# Fitting a minibinder to a cupin domain

How does a small protein cover a patch of oily β-strands while accommodating the polar and charged groups around it? Nonpolar side chains favor burial, but polar ones give up water at a cost unless they find new partners. This site on a cupin domain-containing protein from Bacteroidota poses that problem to a 90-residue minibinder.

Target sequence: MNLKDLHTENKAVQTSILFEPTEKVISLQIAKGEQLKEHLTKIPALLVCVSGKAAFNDENEQKINLQSGGFVKIEPNVKHWIDAFEDSNFLLIK

Starting binder, the first baseline: GEEGELLEEKKEILQLSDDIRLELYLKKYKSYKKLYIYKYKKDKKGEYKPYDFTIIIKFRKNKKGKYVWERVTVYYKDGTSKTQDNKYYN

Backbone model:
């Protein structure tokens, strides 16, 4: 399956669930120069960059630069946002 | 053995570009699961070869009976690796 065909909406940030119903593995795509705006999750998550370049930021002043093969833990109930410097693809594991 | 008997496997193939592919395998065992993430690049002969990284994520059930990631390891093509354990697993 081509990621273009998986993410067909005209949106700067798109998600798609790859595996259900047990563990959620979500494909997340952020276009170059765009941001996944501030939000939080109620459960811990793992964000893995599989292509591109981005910065993960959270309200506790953590900033992690991500490129292919990079990852970061997302703490539950901590607001975070992601800035994409290139077209970037991630797997989000929750 | 350490991995035990494979009970179930789910696979997703994601094409990142014309020549870059991810293959994801979610393997279920009696007491844990593993997600394997392979990245490949198509060579001039049209064959996909390992490229960039391989990532292995192990999940175990927490005290509430839900699978939560326990360990992630990334193996890079330059021979280095990075491992992180989840301190919130228990």

However believable, the structures and binding effects described here are computed, not measured.

## Round 1: D52P

What happens when proline replaces the binder's loop residue Asp52? The mutation is predicted to be severely damaging and is discarded. Asp52 hydrogen-bonds to target Ser68, whereas the proline variant cannot be placed reliably on the target. Proline's rigid ring may distort the loop.

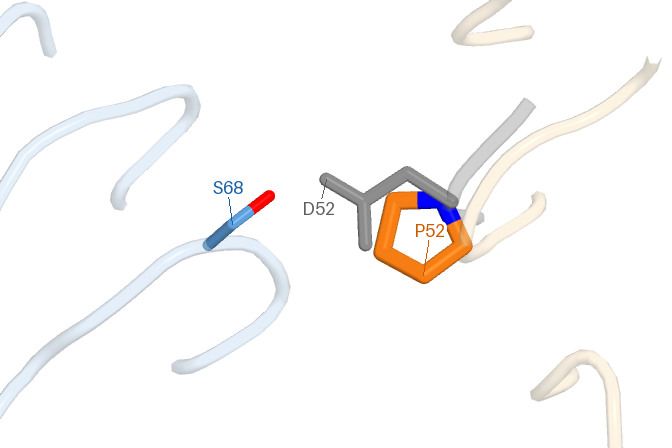
D52P beside target Ser68, with the old side chain gray, the new one orange and target residues blue. Only one of the repeated predictions is pictured each time, with dashes for its possible hydrogen bonds; the text goes by what most predictions agree on, which may be fewer bonds.

## Round 2: Q84L and Y88D

How does the binder fare with Q84L and Y88D together? The pair is predicted to be helpful and enters the baseline. On strand 7, Gln84 touches target Phe71 and Lys73, while Leu84 touches only Phe71, a natural partner for a nonpolar side chain. Loop residue Tyr88 hydrogen-bonds to target Glu75, while Asp88 has no consistent partner in this model. Neither mutation can be credited alone.

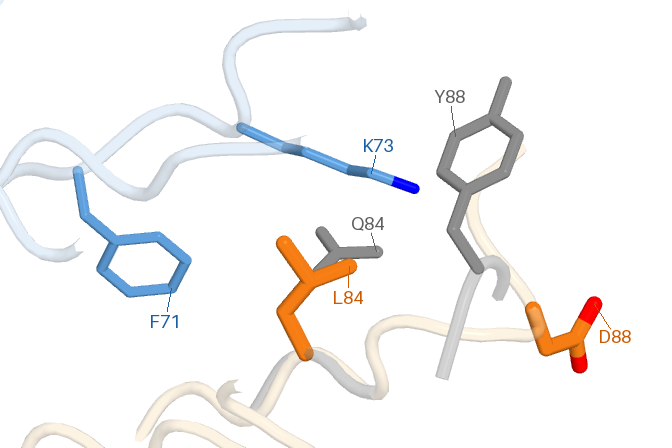
Q84L and Y88D with target Phe71 and Lys73, the old binder overlaid on the new pose.

## Round 3: E12K

Does reversing a charge on binder strand 1 matter? E12K is predicted to be advantageous and is carried forward. Both side chains rest against target Phe19, so the contacts do not explain the gain. A positive charge may better suit a stretch of target that includes Glu20.

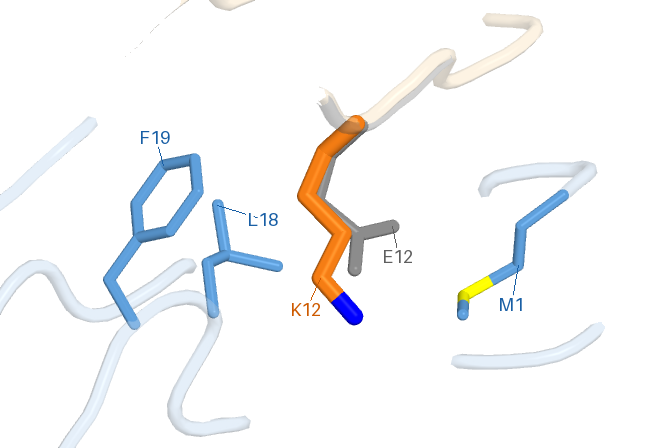
E12K with target Met1, Leu18 and Phe19.

## Round 4: L16W and D88E

What comes of enlarging binder Leu16 and Asp88? L16W with D88E is predicted to be very harmful, so the baseline stands. On strand 1, Trp16 keeps leucine's contact with target Leu3 and reaches Ser51. However, binder Ile13 loses its backbone hydrogen bond to target Met1, and binder Leu14 leaves target Leu3, suggesting that the bulky ring displaces the strand.

In the current baseline, Asp88 touches target Pro44 and forms a salt bridge with Lys73, near the like-charged Glu75. Glu88 loses only the Pro44 contact, but may share the blame.

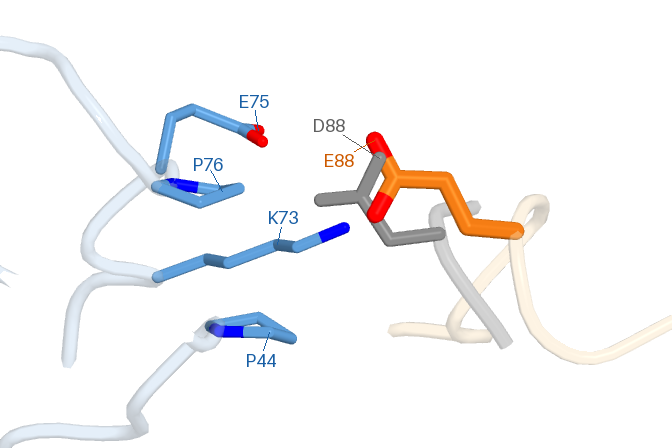
D88E with target Pro44, Lys73, Glu75 and Pro76.

## Round 5: L22K

How does lysine do in place of Leu22 on binder strand 2? It is predicted to be highly damaging and is dropped. Leucine lies against target Val50, and with lysine no dependable bound arrangement emerges. Burying a charge against a nonpolar surface is the likely cost.

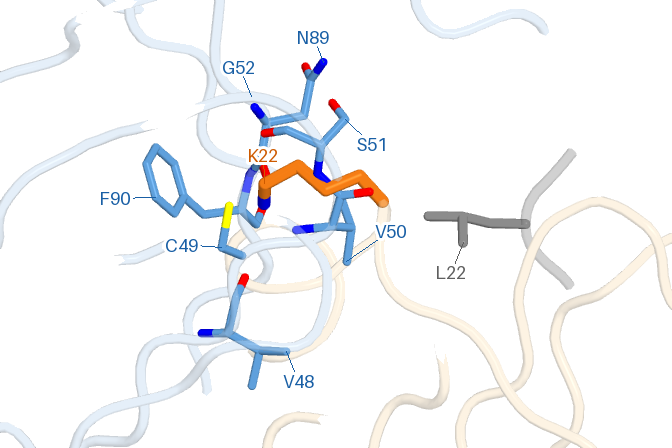
L22K overlaid on the earlier design's pose, near target Val48, Cys49, Val50 and Ser51.

## Round 6: K39R and K82A

What if binder Lys39 becomes arginine and Lys82 becomes alanine? The combination is predicted to be very harmful and is set aside. On strand 3, Lys39 hydrogen-bonds to target Ser68 and the Val50 backbone. Arg39 keeps only the latter bond, and binder Asp52 also loses its bond to Ser68. On strand 7, Ala82 still touches target Phe71. Disruption of the polar network seems likely, though the mutations are not tested separately.

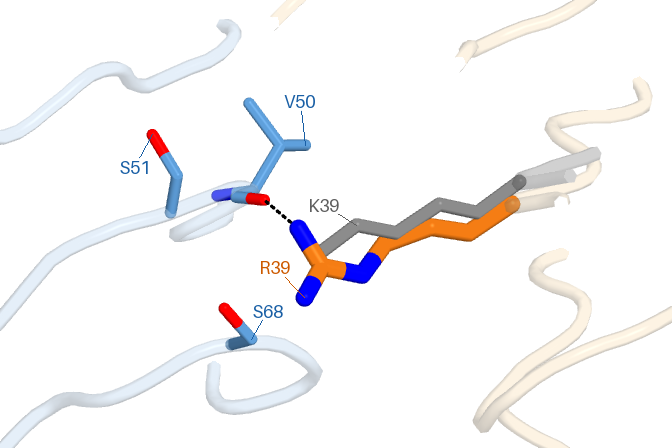
K39R with target Val50, Ser51 and Ser68.

## Round 7: S81K and N86S

What do S81K and N86S do on binder strand 7? Together they are predicted to be harmful, and neither is kept. Position 81 has no stable target contact either way. Asn86 hydrogen-bonds to target Lys73, and Ser86 does so through its backbone. Meanwhile, binder Asp88 loses target Pro44 and Lys73, and binder Trp69 loses target Ala45, so the pair may unsettle this edge of the interface.

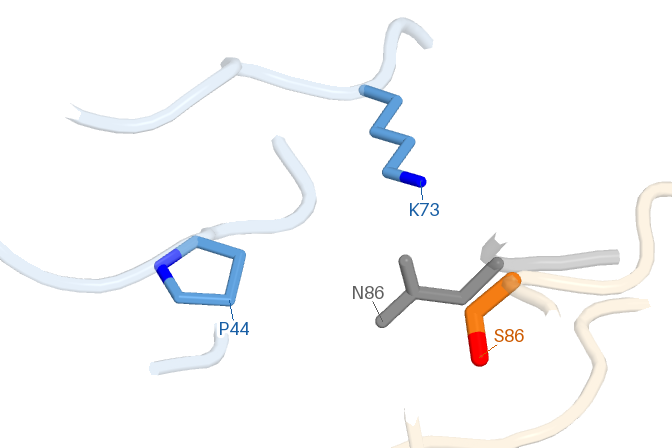
N86S with target Pro44 and Lys73.

## Round 8: S17N

Does asparagine at binder position 17 change anything? S17N is predicted to be harmless but brings no gain, so serine stays. Neither residue steadily engages the target from this spot on strand 1, which probably explains the indifference.

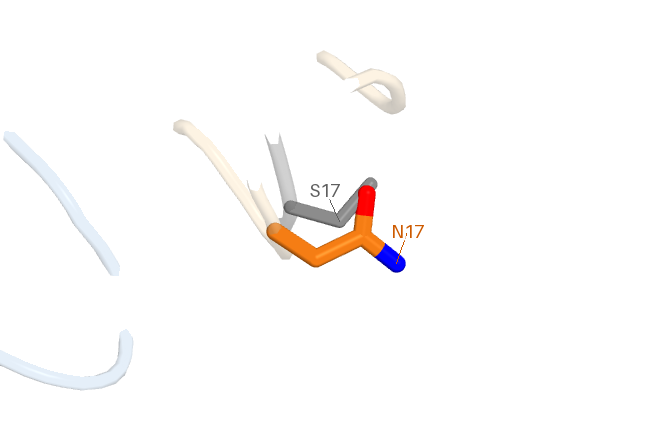
S17N, with no target residue close enough to be drawn.

## Round 9: D88F

How does phenylalanine compare with the binder's loop residue Asp88? D88F is predicted to be damaging and is not adopted. The ring lies against target Lys73 and Glu75 but gives up the Lys73 salt bridge and the Pro44 contact. Those losses appear to outweigh any relief of repulsion from Glu75.

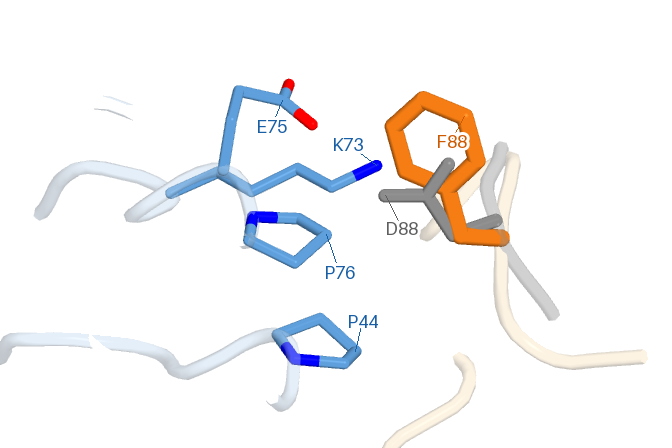
D88F with target Pro44, Lys73, Glu75 and Pro76.

## Round 10: K87L

What about leucine for the neighboring binder residue, Lys87? The mutation is predicted to be tolerated, leaving the baseline unchanged. Both side chains only graze target Lys73, so leucine presumably finds little surface to bury.

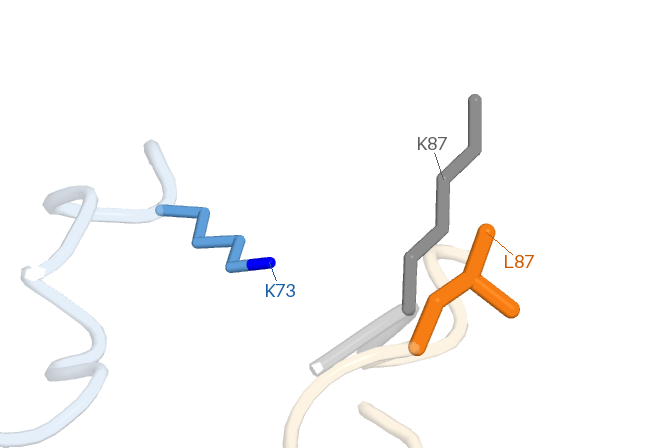
K87L with target Lys73.

## Round 11: K11Q

Does the charge of binder Lys11 matter? Removing it with K11Q is predicted to be harmless, and the baseline is retained. Lysine and glutamine alike merely brush target Phe19, suggesting a marginal role for this strand 1 position.

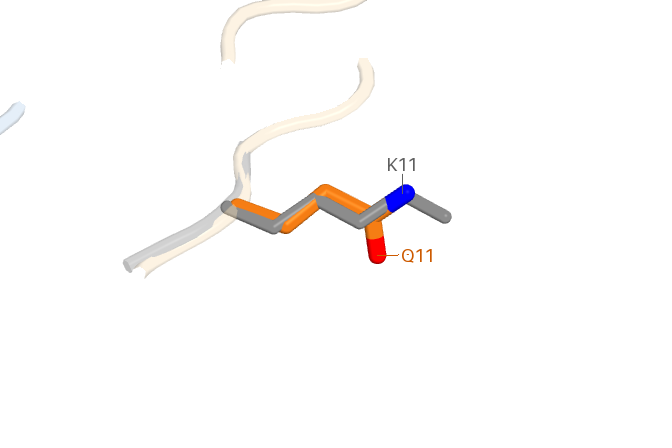
K11Q, with no target residue near enough to appear.

## Round 12: Q15R and D52V

How does the binder respond to Q15R with D52V? The pair is predicted to be tolerated, without displacing the baseline. Arg15 preserves glutamine's backbone hydrogen bonds to target Met1 and Leu3 and its contact with Asn2. Val52 touches target Ser68 instead of hydrogen-bonding to it, and binder Lys33 stops packing against target Glu23. Unless Arg15 compensates, the Asp52 bond looks dispensable, which points toward backbone geometry as proline's earlier problem.

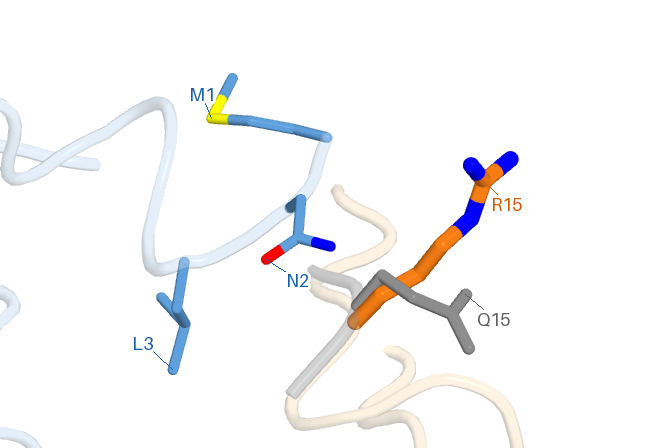
Q15R with target Met1, Asn2 and Leu3.

## Round 13: L24F

What follows when Leu24 on binder strand 2 becomes phenylalanine? The change is predicted to be harmless but no better, so leucine remains. The ring keeps target Phe19 and Leu91 and adds Leu18, which binder Lys12 now also touches and hydrogen-bonds. In exchange, binder Ile13, Leu14 and Ile37 lose their links to target Met1, Leu18 and Leu91, respectively. Gains and losses seem to cancel.

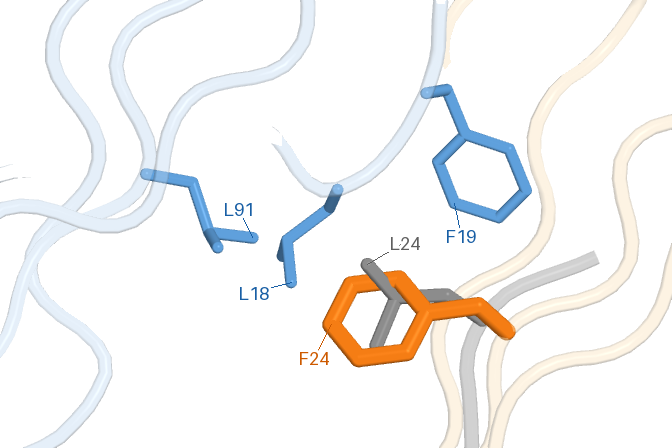
L24F with target Leu18, Phe19 and Leu91.

## Round 14: L24K

And what does lysine do at the same position? L24K is predicted to be severely harmful and is rejected. Leucine nestles against target Phe19 and Leu91, whereas the lysine variant yields no trustworthy complex. This patch apparently accepts a larger nonpolar group but not a positive charge.

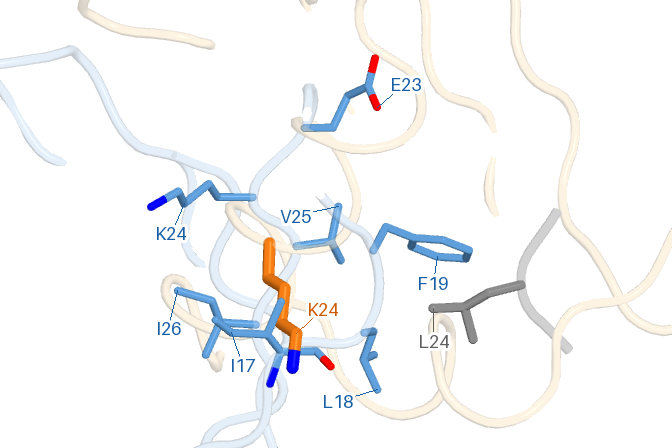
L24K overlaid on the earlier design's pose, near target Leu18, Phe19, Glu23 and Val25.

## Round 15: K12V and F59V

What is the effect of valine at binder positions 12 and 59? The pair is predicted to be damaging, and the baseline holds. Val12 still meets target Phe19, but on strand 5, Val59 loses phenylalanine's contact with target Ile93. New links from binder Val68, Trp69 and Asp88 to target Pro44, Ala45 and Lys73, respectively, do not rescue the design. The shorter side chain at 59, the lost charge at 12, or both could be responsible.

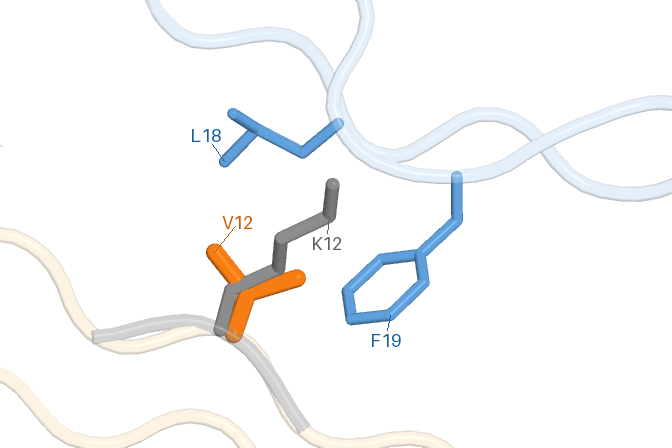
K12V with target Leu18 and Phe19.

## Round 16: I13M and Y76Q

Where do I13M and Y76Q leave the binder? They are predicted to be tolerated, though neither is carried forward. Binder Met13 keeps the backbone hydrogen bond to target Met1. On strand 6, Tyr76 touches target Gly69 and hydrogen-bonds to its backbone, while Gln76 only skims Ser68 and Gly69. The tyrosine's contacts therefore seem nonessential, at least in this pairing.

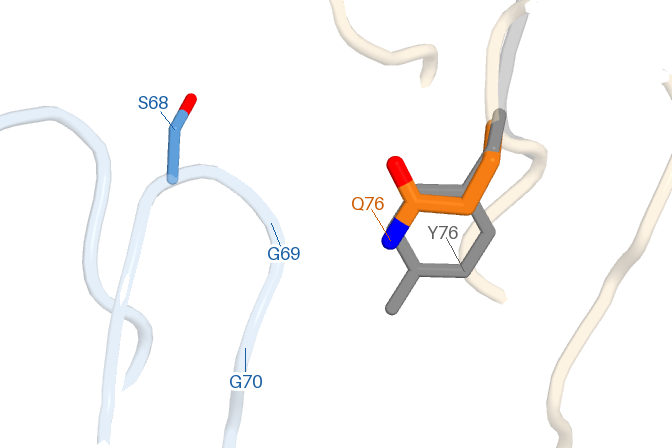
Y76Q with target Ser68, Gly69 and Gly70.

## Round 17: V74A

What happens when Val74 on binder strand 6 becomes alanine? V74A is predicted to be advantageous and joins the baseline. Valine touches target Gly69 and Phe71. Alanine keeps only Phe71, and binder Ile55 now reaches Gly69. The smaller side chain may let the sheet settle closer over the glycine.

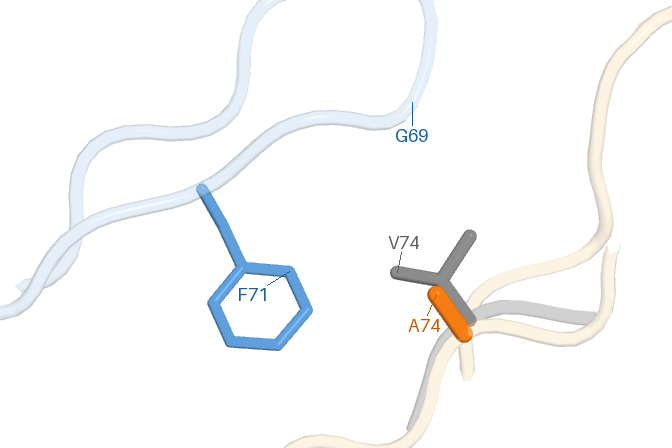
V74A with target Gly69 and Phe71.

## Round 18: K82E

Does reversing the charge of binder Lys82 make a difference? K82E is predicted to be harmless, with no advantage over the baseline, which stays. Both residues lean on target Phe71, probably through their methylene groups, so the terminal charge appears to matter little.

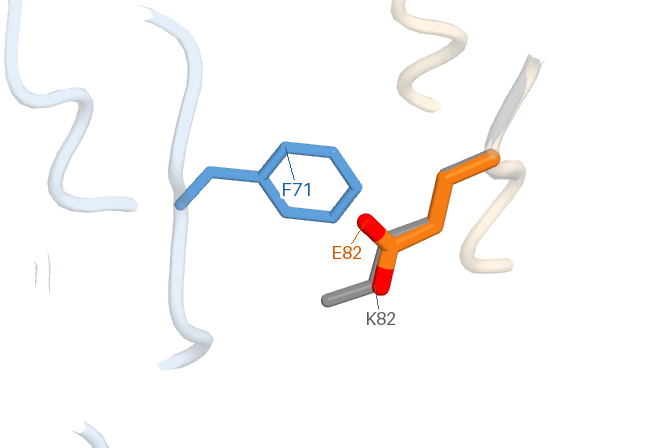
K82E with target Phe71.

## The design with E12K, V74A, Q84L and Y88D

Which design comes out best? The baseline from round 17 carries these four mutations, has a confidently modelled interface and is predicted to be far better than the start.

Its sequence: GEEGELLEEKKKILQLSDDIRLELYLKKYKSYKKLYIYKYKKDKKGEYKPYDFTIIIKFRKNKKGKYVWERVTAYYKDGTSKTLDNKDYN

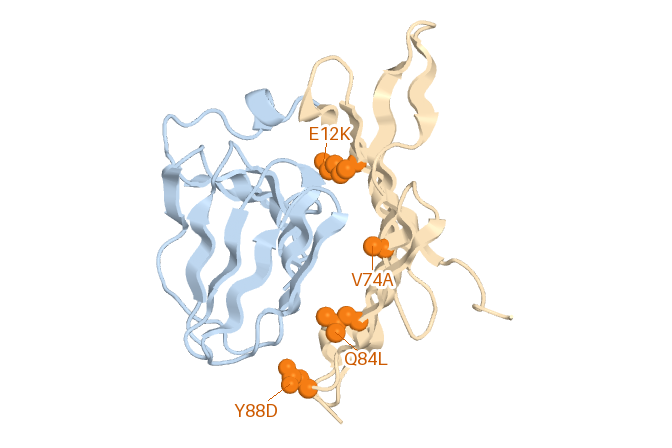
The whole final complex, with the target pale blue, the binder pale orange and the side chains that differ from the start as orange spheres.

## What does this target want from a binder?

The predictions favor a nonpolar center. Binder Leu22 covers target Val50, and leucine or phenylalanine at 24 covers target Phe19 and Leu91. The best design also sets Phe59 against target Ile93 and Leu84 against target Phe71, though both are tested only in paired mutations. Opposite target Gly69 and Phe71, alanine is preferred to valine at 74.

Around that center, the models favor backbone pairing of binder positions 13 and 15 with the target's N-terminus, lysine over glutamate at 12, and aspartate at 88 near target Lys73. Binder Lys39 and Asn86, which hydrogen-bond to target Ser68 and Lys73, respectively, seem worth keeping. Binder positions 11, 17, 82 and 87 allow some variation.

The predictions argue most clearly against lysine at binder positions 22 and 24 and proline at 52. They also disfavor phenylalanine at 88 and, less certainly, tryptophan at 16.